The target was a DUF4145 domain-containing protein from Pseudomonadota. Its site lay on the mostly helical C-terminal region, where aromatic and aliphatic side chains are interspersed with charged ones.

Target sequence: MHKRVKLDNGITVDIDKAPDICPICNQAQLPANIFAKLTGDVENNKTKLELAMECMNLNCARLYISRYSKTRSTYNHNFKFDQSIPETFNAPNISQEIINISESFEKIFIQASEAESRQLEQLAGIGYRKALEFLIKDYCISIKPEKEEDIKSNQLSRVINNYVTDENLKNCANRAVWLGNDETHYIRKWKNHDLKDLKILIQLTCAWIETSILTKKYMDEMDRI

The starting design was a 63-residue minibinder that faced this site with two helices and the loop between them.

Starting sequence: MTRRRRRRRRIIEAFMIMRQMNILMKLMKELPSSPPGERSKEVFEFLRELFDSLVKKFFKLFR

Predicted complex (target, then binder):
Amino acid sequence: MHKRVKLDNGITVDIDKAPDICPICNQAQLPANIFAKLTGDVENNKTKLELAMECMNLNCARLYISRYSKTRSTYNHNFKFDQSIPETFNAPNISQEIINISESFEKIFIQASEAESRQLEQLAGIGYRKALEFLIKDYCISIKPEKEEDIKSNQLSRVINNYVTDENLKNCANRAVWLGNDETHYIRKWKNHDLKDLKILIQLTCAWIETSILTKKYMDEMDRI
Amino acid sequence: MTRRRRRRRRIIEAFMIMRQMNILMKLMKELPSSPPGERSKEVFEFLRELFDSLVKKFFKLFR
Repeated sequence: MHKRVKLDNGITVDIDKAPDICPICNQAQLPANIFAKLTGDVENNKTKLELAMECMNLNCARLYISRYSKTRSTYNHNFKFDQSIPETFNAPNISQEIINISESFEKIFIQASEAESRQLEQLAGIGYRKALEFLIKDYCISIKPEKEEDIKSNQLSRVINNYVTDENLKNCANRAVWLGNDETHYIRKWKNHDLKDLKILIQLTCAWIETSILTKKYMDEMDRI
Repeated sequence: MTRRRRRRRRIIEAFMIMRQMNILMKLMKELPSSPPGERSKEVFEFLRELFDSLVKKFFKLFR
């Protein structure tokens, strides 16, 4: 279904879909464009349509750009949605149990995921390695708060070996560190599969931590009865 | 109390191991069927060995 957009000069162009989702808050809404402009190199058929949009969600109220590219047809003014500026990003789901242990992990992991979505893979890898460090150290502090200064001051691999007692968690975390350290050295560029493998090892590490927390909770509740 | 408490602990641990195996299987489905490189092959083999370890732990609880 085509929608029509009127430019400031009165010309009407067709778009393939309305910009009805804010890329910042992700709320669906009736679109409200402030301004519509043709941009780019018209003489070389590189015309873009840019709509300046205002988000109608009062808790957001941000401005964003919806950009469209002209279709291959030279006989009409049909535009196909290209991207939002800023780009839409669907944040990864992180359980509340992990957030309660490490808010820093949540923030850094989301930032690394956003960098990855923008194809900034080297920065994403560094970010995931940083997130892993916060996750494990904050978990270890949550178990042994009296050792906080020792945990914070030591290298991550030493913290894993000294403070993580579950062998599967230890092995998973060590494998994640092994893979993540390649991003911090002067080494040839990672392949895309290494980044995905690192993410899976981090997600699995989160799952082991969650399981440890739930196990303790159920064991404590069993003892109370 | 010791015997009843040990049995309840084994049940909780078995449930948690099954939860871990399910999560691991879901994450392994996101990996390509044929690992594209040496490091991805090592990660895949590590995950498979981890799954086998969880299976052994599960049956050990009820031996």

All structures and outcomes described here were predicted computationally, and none was measured in an experiment. Each mutant was made from the best design at that point, called the parent. Residues numbered up to 63 below are the binder's, and higher numbers are the target's.

## Mutant 1: p.Phe46Pro

Predicted affinity for the p.Phe46Pro mutant fell sharply. In the parent, Phe46 on helix 2 rested against target Asn171, Cys172, Arg175 and Leu201, whereas the mutant could not be placed reliably on the target. Proline removes the aromatic ring and tends to disrupt helices, and either effect may have been responsible.

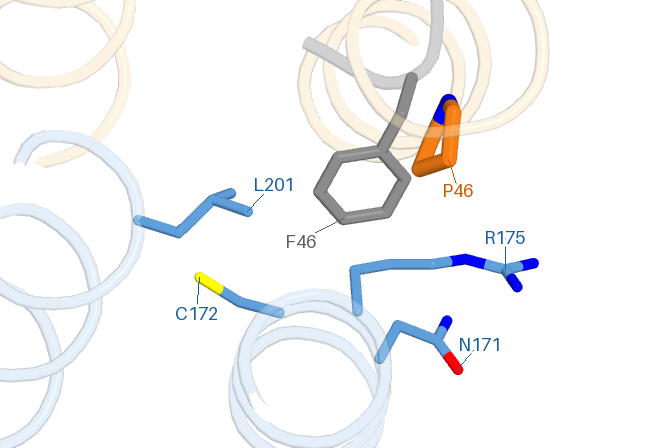
Binder p.Phe46Pro, with the old side chain in gray, the new one in orange, and target Asn171, Cys172, Arg175 and Leu201 in blue. In every panel, a dashed line is a polar contact in that particular model; the discussion ignores those that don't recur across predictions.

## Mutant 2: p.Ser40Asp/p.Lys57Ser

Owing to p.Ser40Asp/p.Lys57Ser, the modelled complex weakened. Ser40 on helix 2 had hydrogen-bonded to target Asp197, and aspartate put a like charge beside that carboxylate. Binder Arg39 also switched its salt bridge from Asp182 to Asp194. Position 57 made no stable contact in either form, so repulsion at position 40 was the likelier cause, although the mutations were not separated.

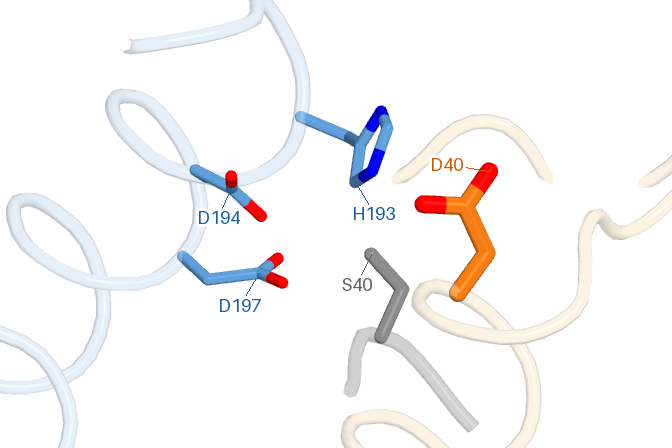
Binder p.Ser40Asp with target His193, Asp194 and Asp197.

## Mutant 3: p.Gln20Ala

The effect of p.Gln20Ala on predicted binding was strongly negative. Gln20 on helix 1 had lain against target Trp208 and Thr211, and with alanine no dependable binding arrangement emerged. A methyl group was probably too short to reach this surface.

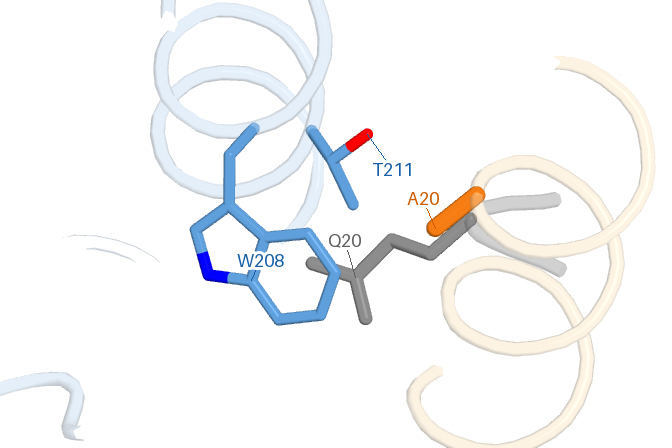
Binder p.Gln20Ala with target Trp208 and Thr211.

## Mutant 4: p.Gly37Ser

With p.Gly37Ser engineered in, the binder was predicted to be a tighter partner. Loop residue Gly37 had made no persistent contact, and serine only grazed target His193. Binder Arg39 also came near the like-charged target Arg188. These contacts did not explain the gain, though serine may have restricted a flexible loop. This mutant became the parent.

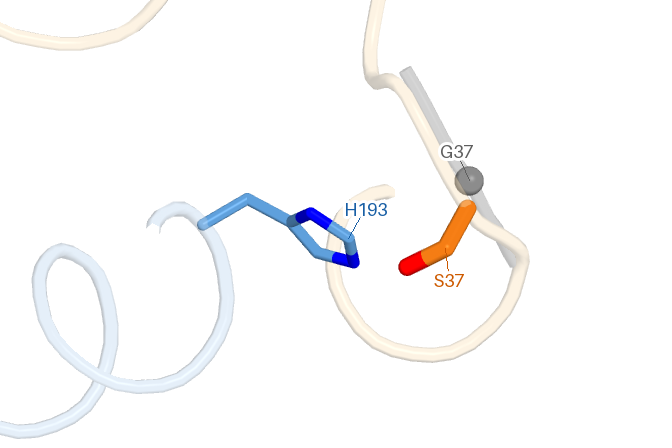
Binder p.Gly37Ser with target His193.

## Mutant 5: p.Arg19Tyr/p.Val43Lys

The p.Arg19Tyr/p.Val43Lys pair appeared to hurt predicted binding severely. Arg19 on helix 1 had formed a salt bridge with target Glu210 and a hydrogen bond to Thr211, while tyrosine merely leaned on Thr211. On helix 2, Lys43 gained a salt bridge with Asp197 but lost valine's contact with Leu201. Either the lost arginine bonds or a charge on a partly nonpolar patch could have outweighed the new pairing.

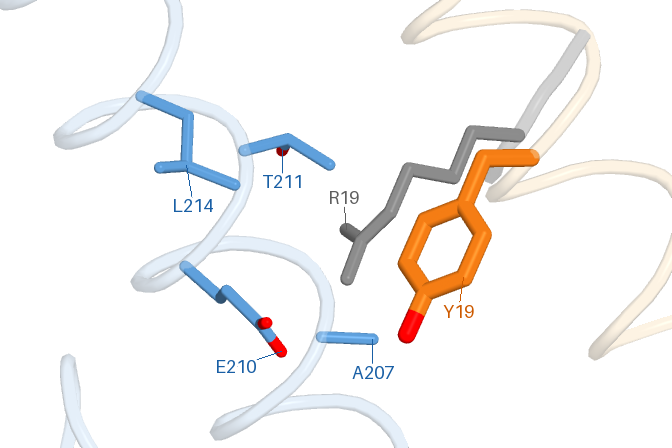
Binder p.Arg19Tyr with target Ala207, Glu210, Thr211 and Leu214.

## Mutant 6: p.Arg39Tyr/p.Leu50Met

Next to the parent, the p.Arg39Tyr/p.Leu50Met mutant was predicted to bind better. Arg39 on helix 2 had contacted target Trp178 and Arg188, bringing positive charges together. Tyrosine kept both partners without the repulsion and also reached Leu179 and Thr184. Met50 contacted Asn168 and Trp208 as leucine had. Elsewhere, binder Ile23 and Leu24 met Trp208 as Leu54 left it, and Phe15 met Tyr218.

The tyrosine offered the clearer explanation, but neither mutation was tested alone. Both were carried forward with Ser37.

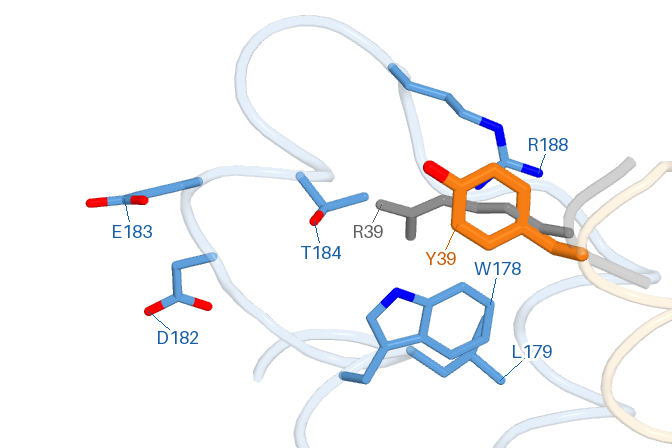
Binder p.Arg39Tyr with target Trp178, Leu179, Asp182, Glu183, Thr184 and Arg188.

## Mutant 7: p.Arg19Thr/p.Gln20Lys

Predicted affinity for the p.Arg19Thr/p.Gln20Lys mutant went down. Thr19 lost the salt bridge to target Glu210 and only brushed Thr211, whereas Lys20 preserved glutamine's packing against Trp208 and Thr211. This suggested, without isolating it, that losing the long, charged Arg19 was the main cost.

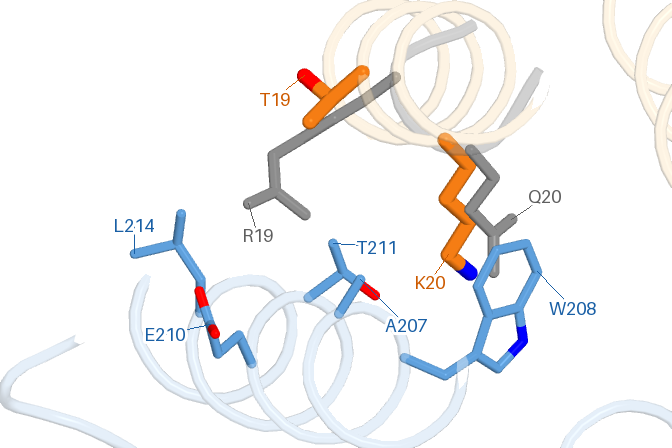
Binder p.Arg19Thr/p.Gln20Lys with target Ala207, Trp208, Glu210, Thr211 and Leu214.

## Mutant 8: p.Met16Phe

As a result of p.Met16Phe, the computed complex weakened. Met16 on helix 1 had fitted among target Thr211, Leu214 and Tyr218. Phenylalanine kept these and added Thr215, but binder Phe15 lost Tyr218, and Ile23 and Leu24 lost Trp208. A rigid ring may have suited this space less well than flexible methionine.

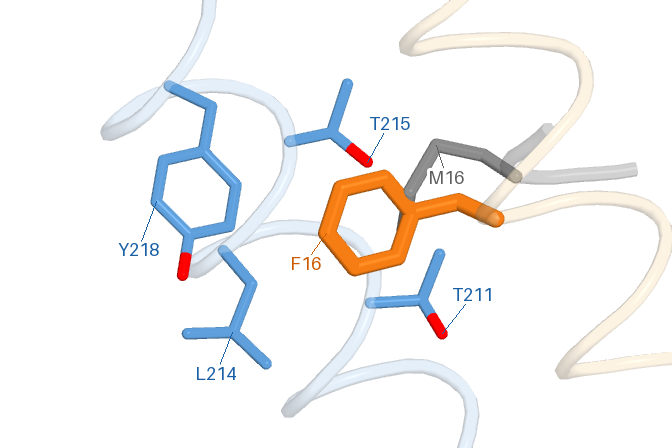
Binder p.Met16Phe with target Thr211, Leu214, Thr215 and Tyr218.

## Mutant 9: p.Gln20Arg

The effect of p.Gln20Arg on predicted binding was about neutral. Arginine retained the packing against target Trp208 and Thr211 and added hydrogen bonds to Thr211, Ser212 and the Trp208 backbone. Neighbouring Arg19 lost its own hydrogen bond to Thr211, so gains and losses may have cancelled. The parent was retained.

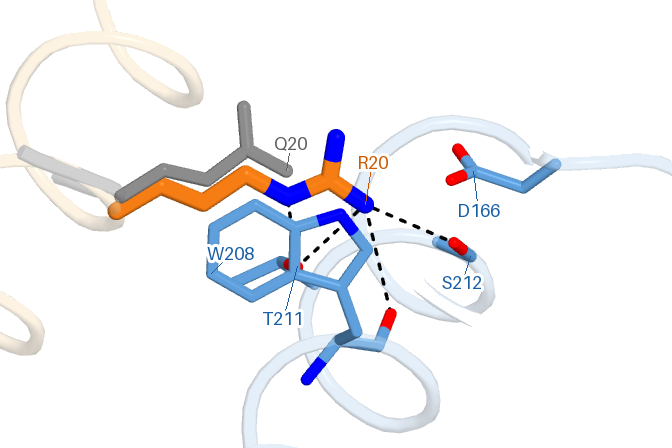
Binder p.Gln20Arg with target Asp166, Trp208, Thr211 and Ser212.

## Mutant 10: p.Gln20Ala

When p.Gln20Ala was introduced into the current parent, the binder was predicted to be a looser partner. Alanine lost glutamine's contacts with target Trp208 and Thr211, and binder Ile23 and Leu24 also disengaged from Trp208. The penalty was milder than in the starting design, perhaps because the intervening mutations supported the interface elsewhere.

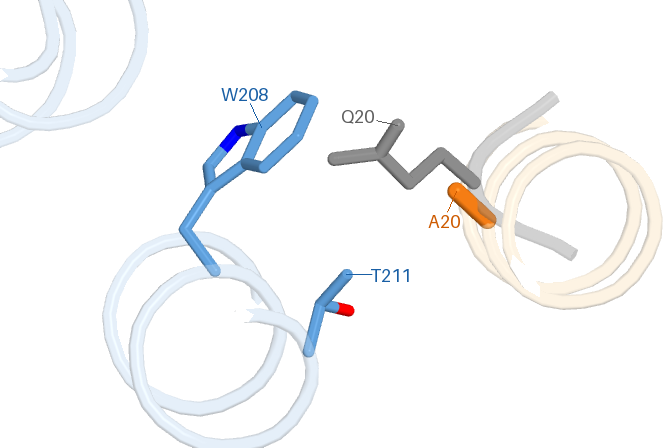
Binder p.Gln20Ala beside target Trp208 and Thr211.

## Mutant 11: p.Arg19Ser/p.Ser40Leu

The p.Arg19Ser/p.Ser40Leu pair seemed very damaging to modelled binding. The mutant had no reliable position on the target. Serine could not reproduce the Arg19 salt bridge to target Glu210, nor leucine the Ser40 hydrogen bond to Asp197. Each helix thus probably lost a polar anchor, though their shares of the damage were unknown.

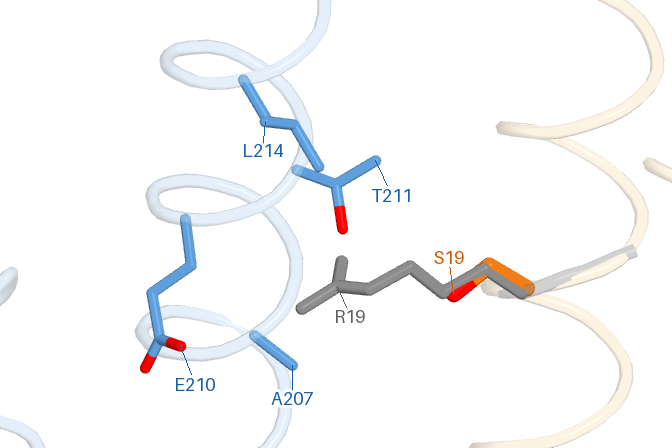
Binder p.Arg19Ser with target Ala207, Glu210, Thr211 and Leu214.

## Mutant 12: p.Leu24Phe

Compared with the parent, the p.Leu24Phe mutant was predicted to bind far worse. Leu24 on helix 1 had touched target Leu204 and Trp208. Phenylalanine kept only Leu204, and adjacent Ile23 also lost Trp208. The ring was plausibly too bulky for this hydrophobic patch.

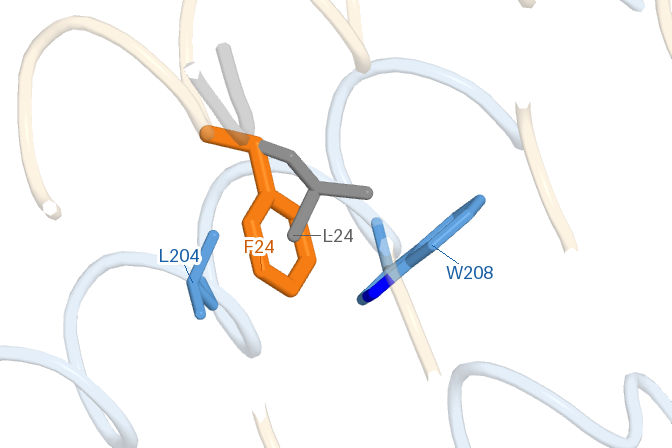
Binder p.Leu24Phe with target Leu204 and Trp208.

## Mutant 13: p.Leu47Gln

Predicted affinity for the p.Leu47Gln mutant dropped steeply. Leu47 on helix 2 had only skimmed target Ile200 and Leu204, while glutamine packed against Leu204, so lost contact at this position was not the explanation. A polar amide may have been costly to bury there, or may have unsettled the packing between the binder's helices.

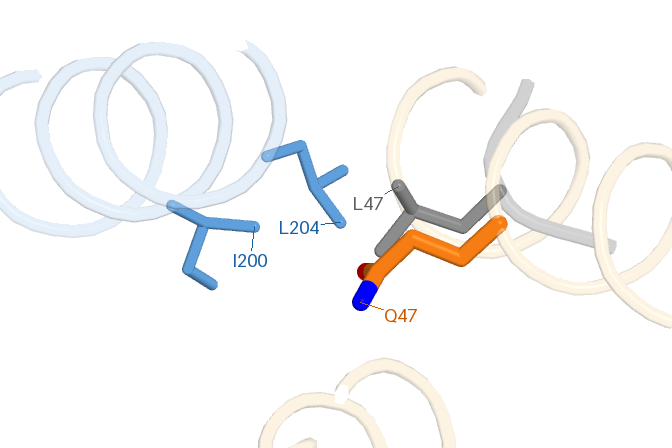
Binder p.Leu47Gln with target Ile200 and Leu204.

## Mutant 14: p.Arg5Tyr/p.Phe46Ile

Owing to p.Arg5Tyr/p.Phe46Ile, the modelled complex weakened greatly. On helix 1, Tyr5 replaced a salt bridge to target Asp223 with a hydrogen bond and touched Met222. Ile46 kept Arg175 but lost Asn171, Cys172 and Leu201. The result was consistent with a need for the ring at position 46, although the lost salt bridge may also have contributed.

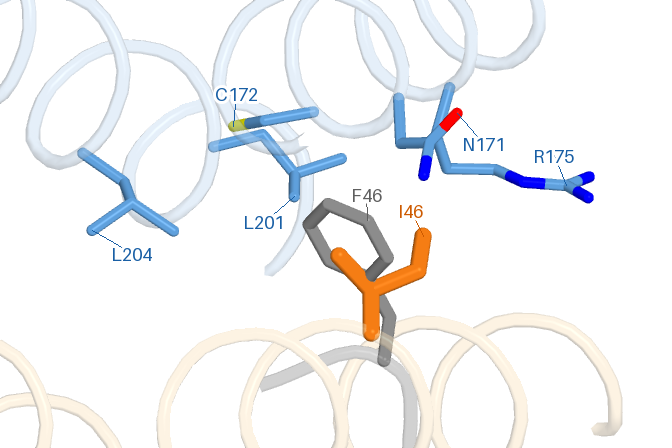
Binder p.Phe46Ile with target Asn171, Cys172, Arg175, Leu201 and Leu204.

## Mutant 15: p.Pro36Phe

The effect of p.Pro36Phe on computed binding was strongly negative. Both side chains lay against target His193, so the local contact did not account for it. Proline may have held the loop in a useful shape, as binder Glu30 and Glu42 on either side lost contact with Ile200 and Trp178, respectively.

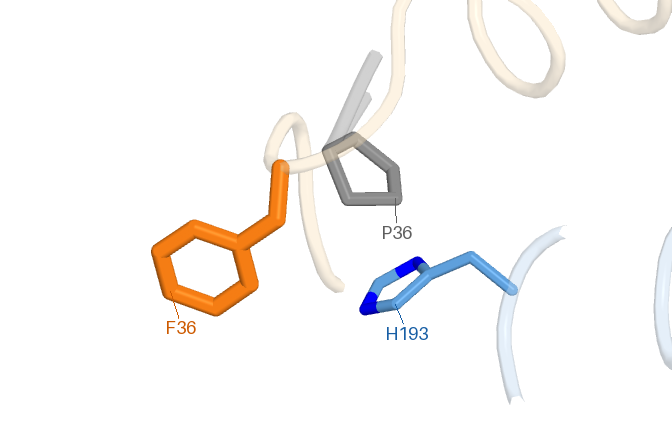
Binder p.Pro36Phe with target His193.

## Final design and target preferences

The best design was mutant 6, which carried p.Gly37Ser/p.Arg39Tyr/p.Leu50Met. It was predicted to bind far better than the starting design, and its interface was modelled with confidence.

Final sequence: MTRRRRRRRRIIEAFMIMRQMNILMKLMKELPSSPPSEYSKEVFEFLREMFDSLVKKFFKLFR

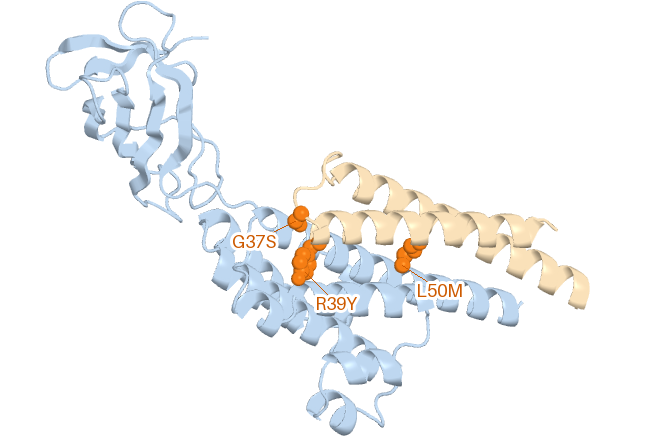
The final complex, with the target in pale blue, the binder in pale orange, and the side chains of Ser37, Tyr39 and Met50 as orange spheres.

On helix 1, the predictions favored nonaromatic hydrophobic residues at positions 16 and 24, Arg19 opposite target Glu210, and a long side chain at position 20, glutamine or arginine, against Trp208 and Thr211. In the loop, they favored Pro36 and Ser37. On helix 2, where most evidence came from paired mutations, they favored Tyr39 near target Trp178 and Arg188, a small hydrogen-bond donor at position 40 facing Asp197, aromatic Phe46, and nonpolar residues at positions 43, 47 and 50.

The predictions argued against like charges beside target Asp197 or Arg188, proline at position 46, alanine at position 20, glutamine at position 47, and phenylalanine at positions 16, 24 or 36. Matching shape and charge appeared to matter more than adding bulk or hydrogen bonds.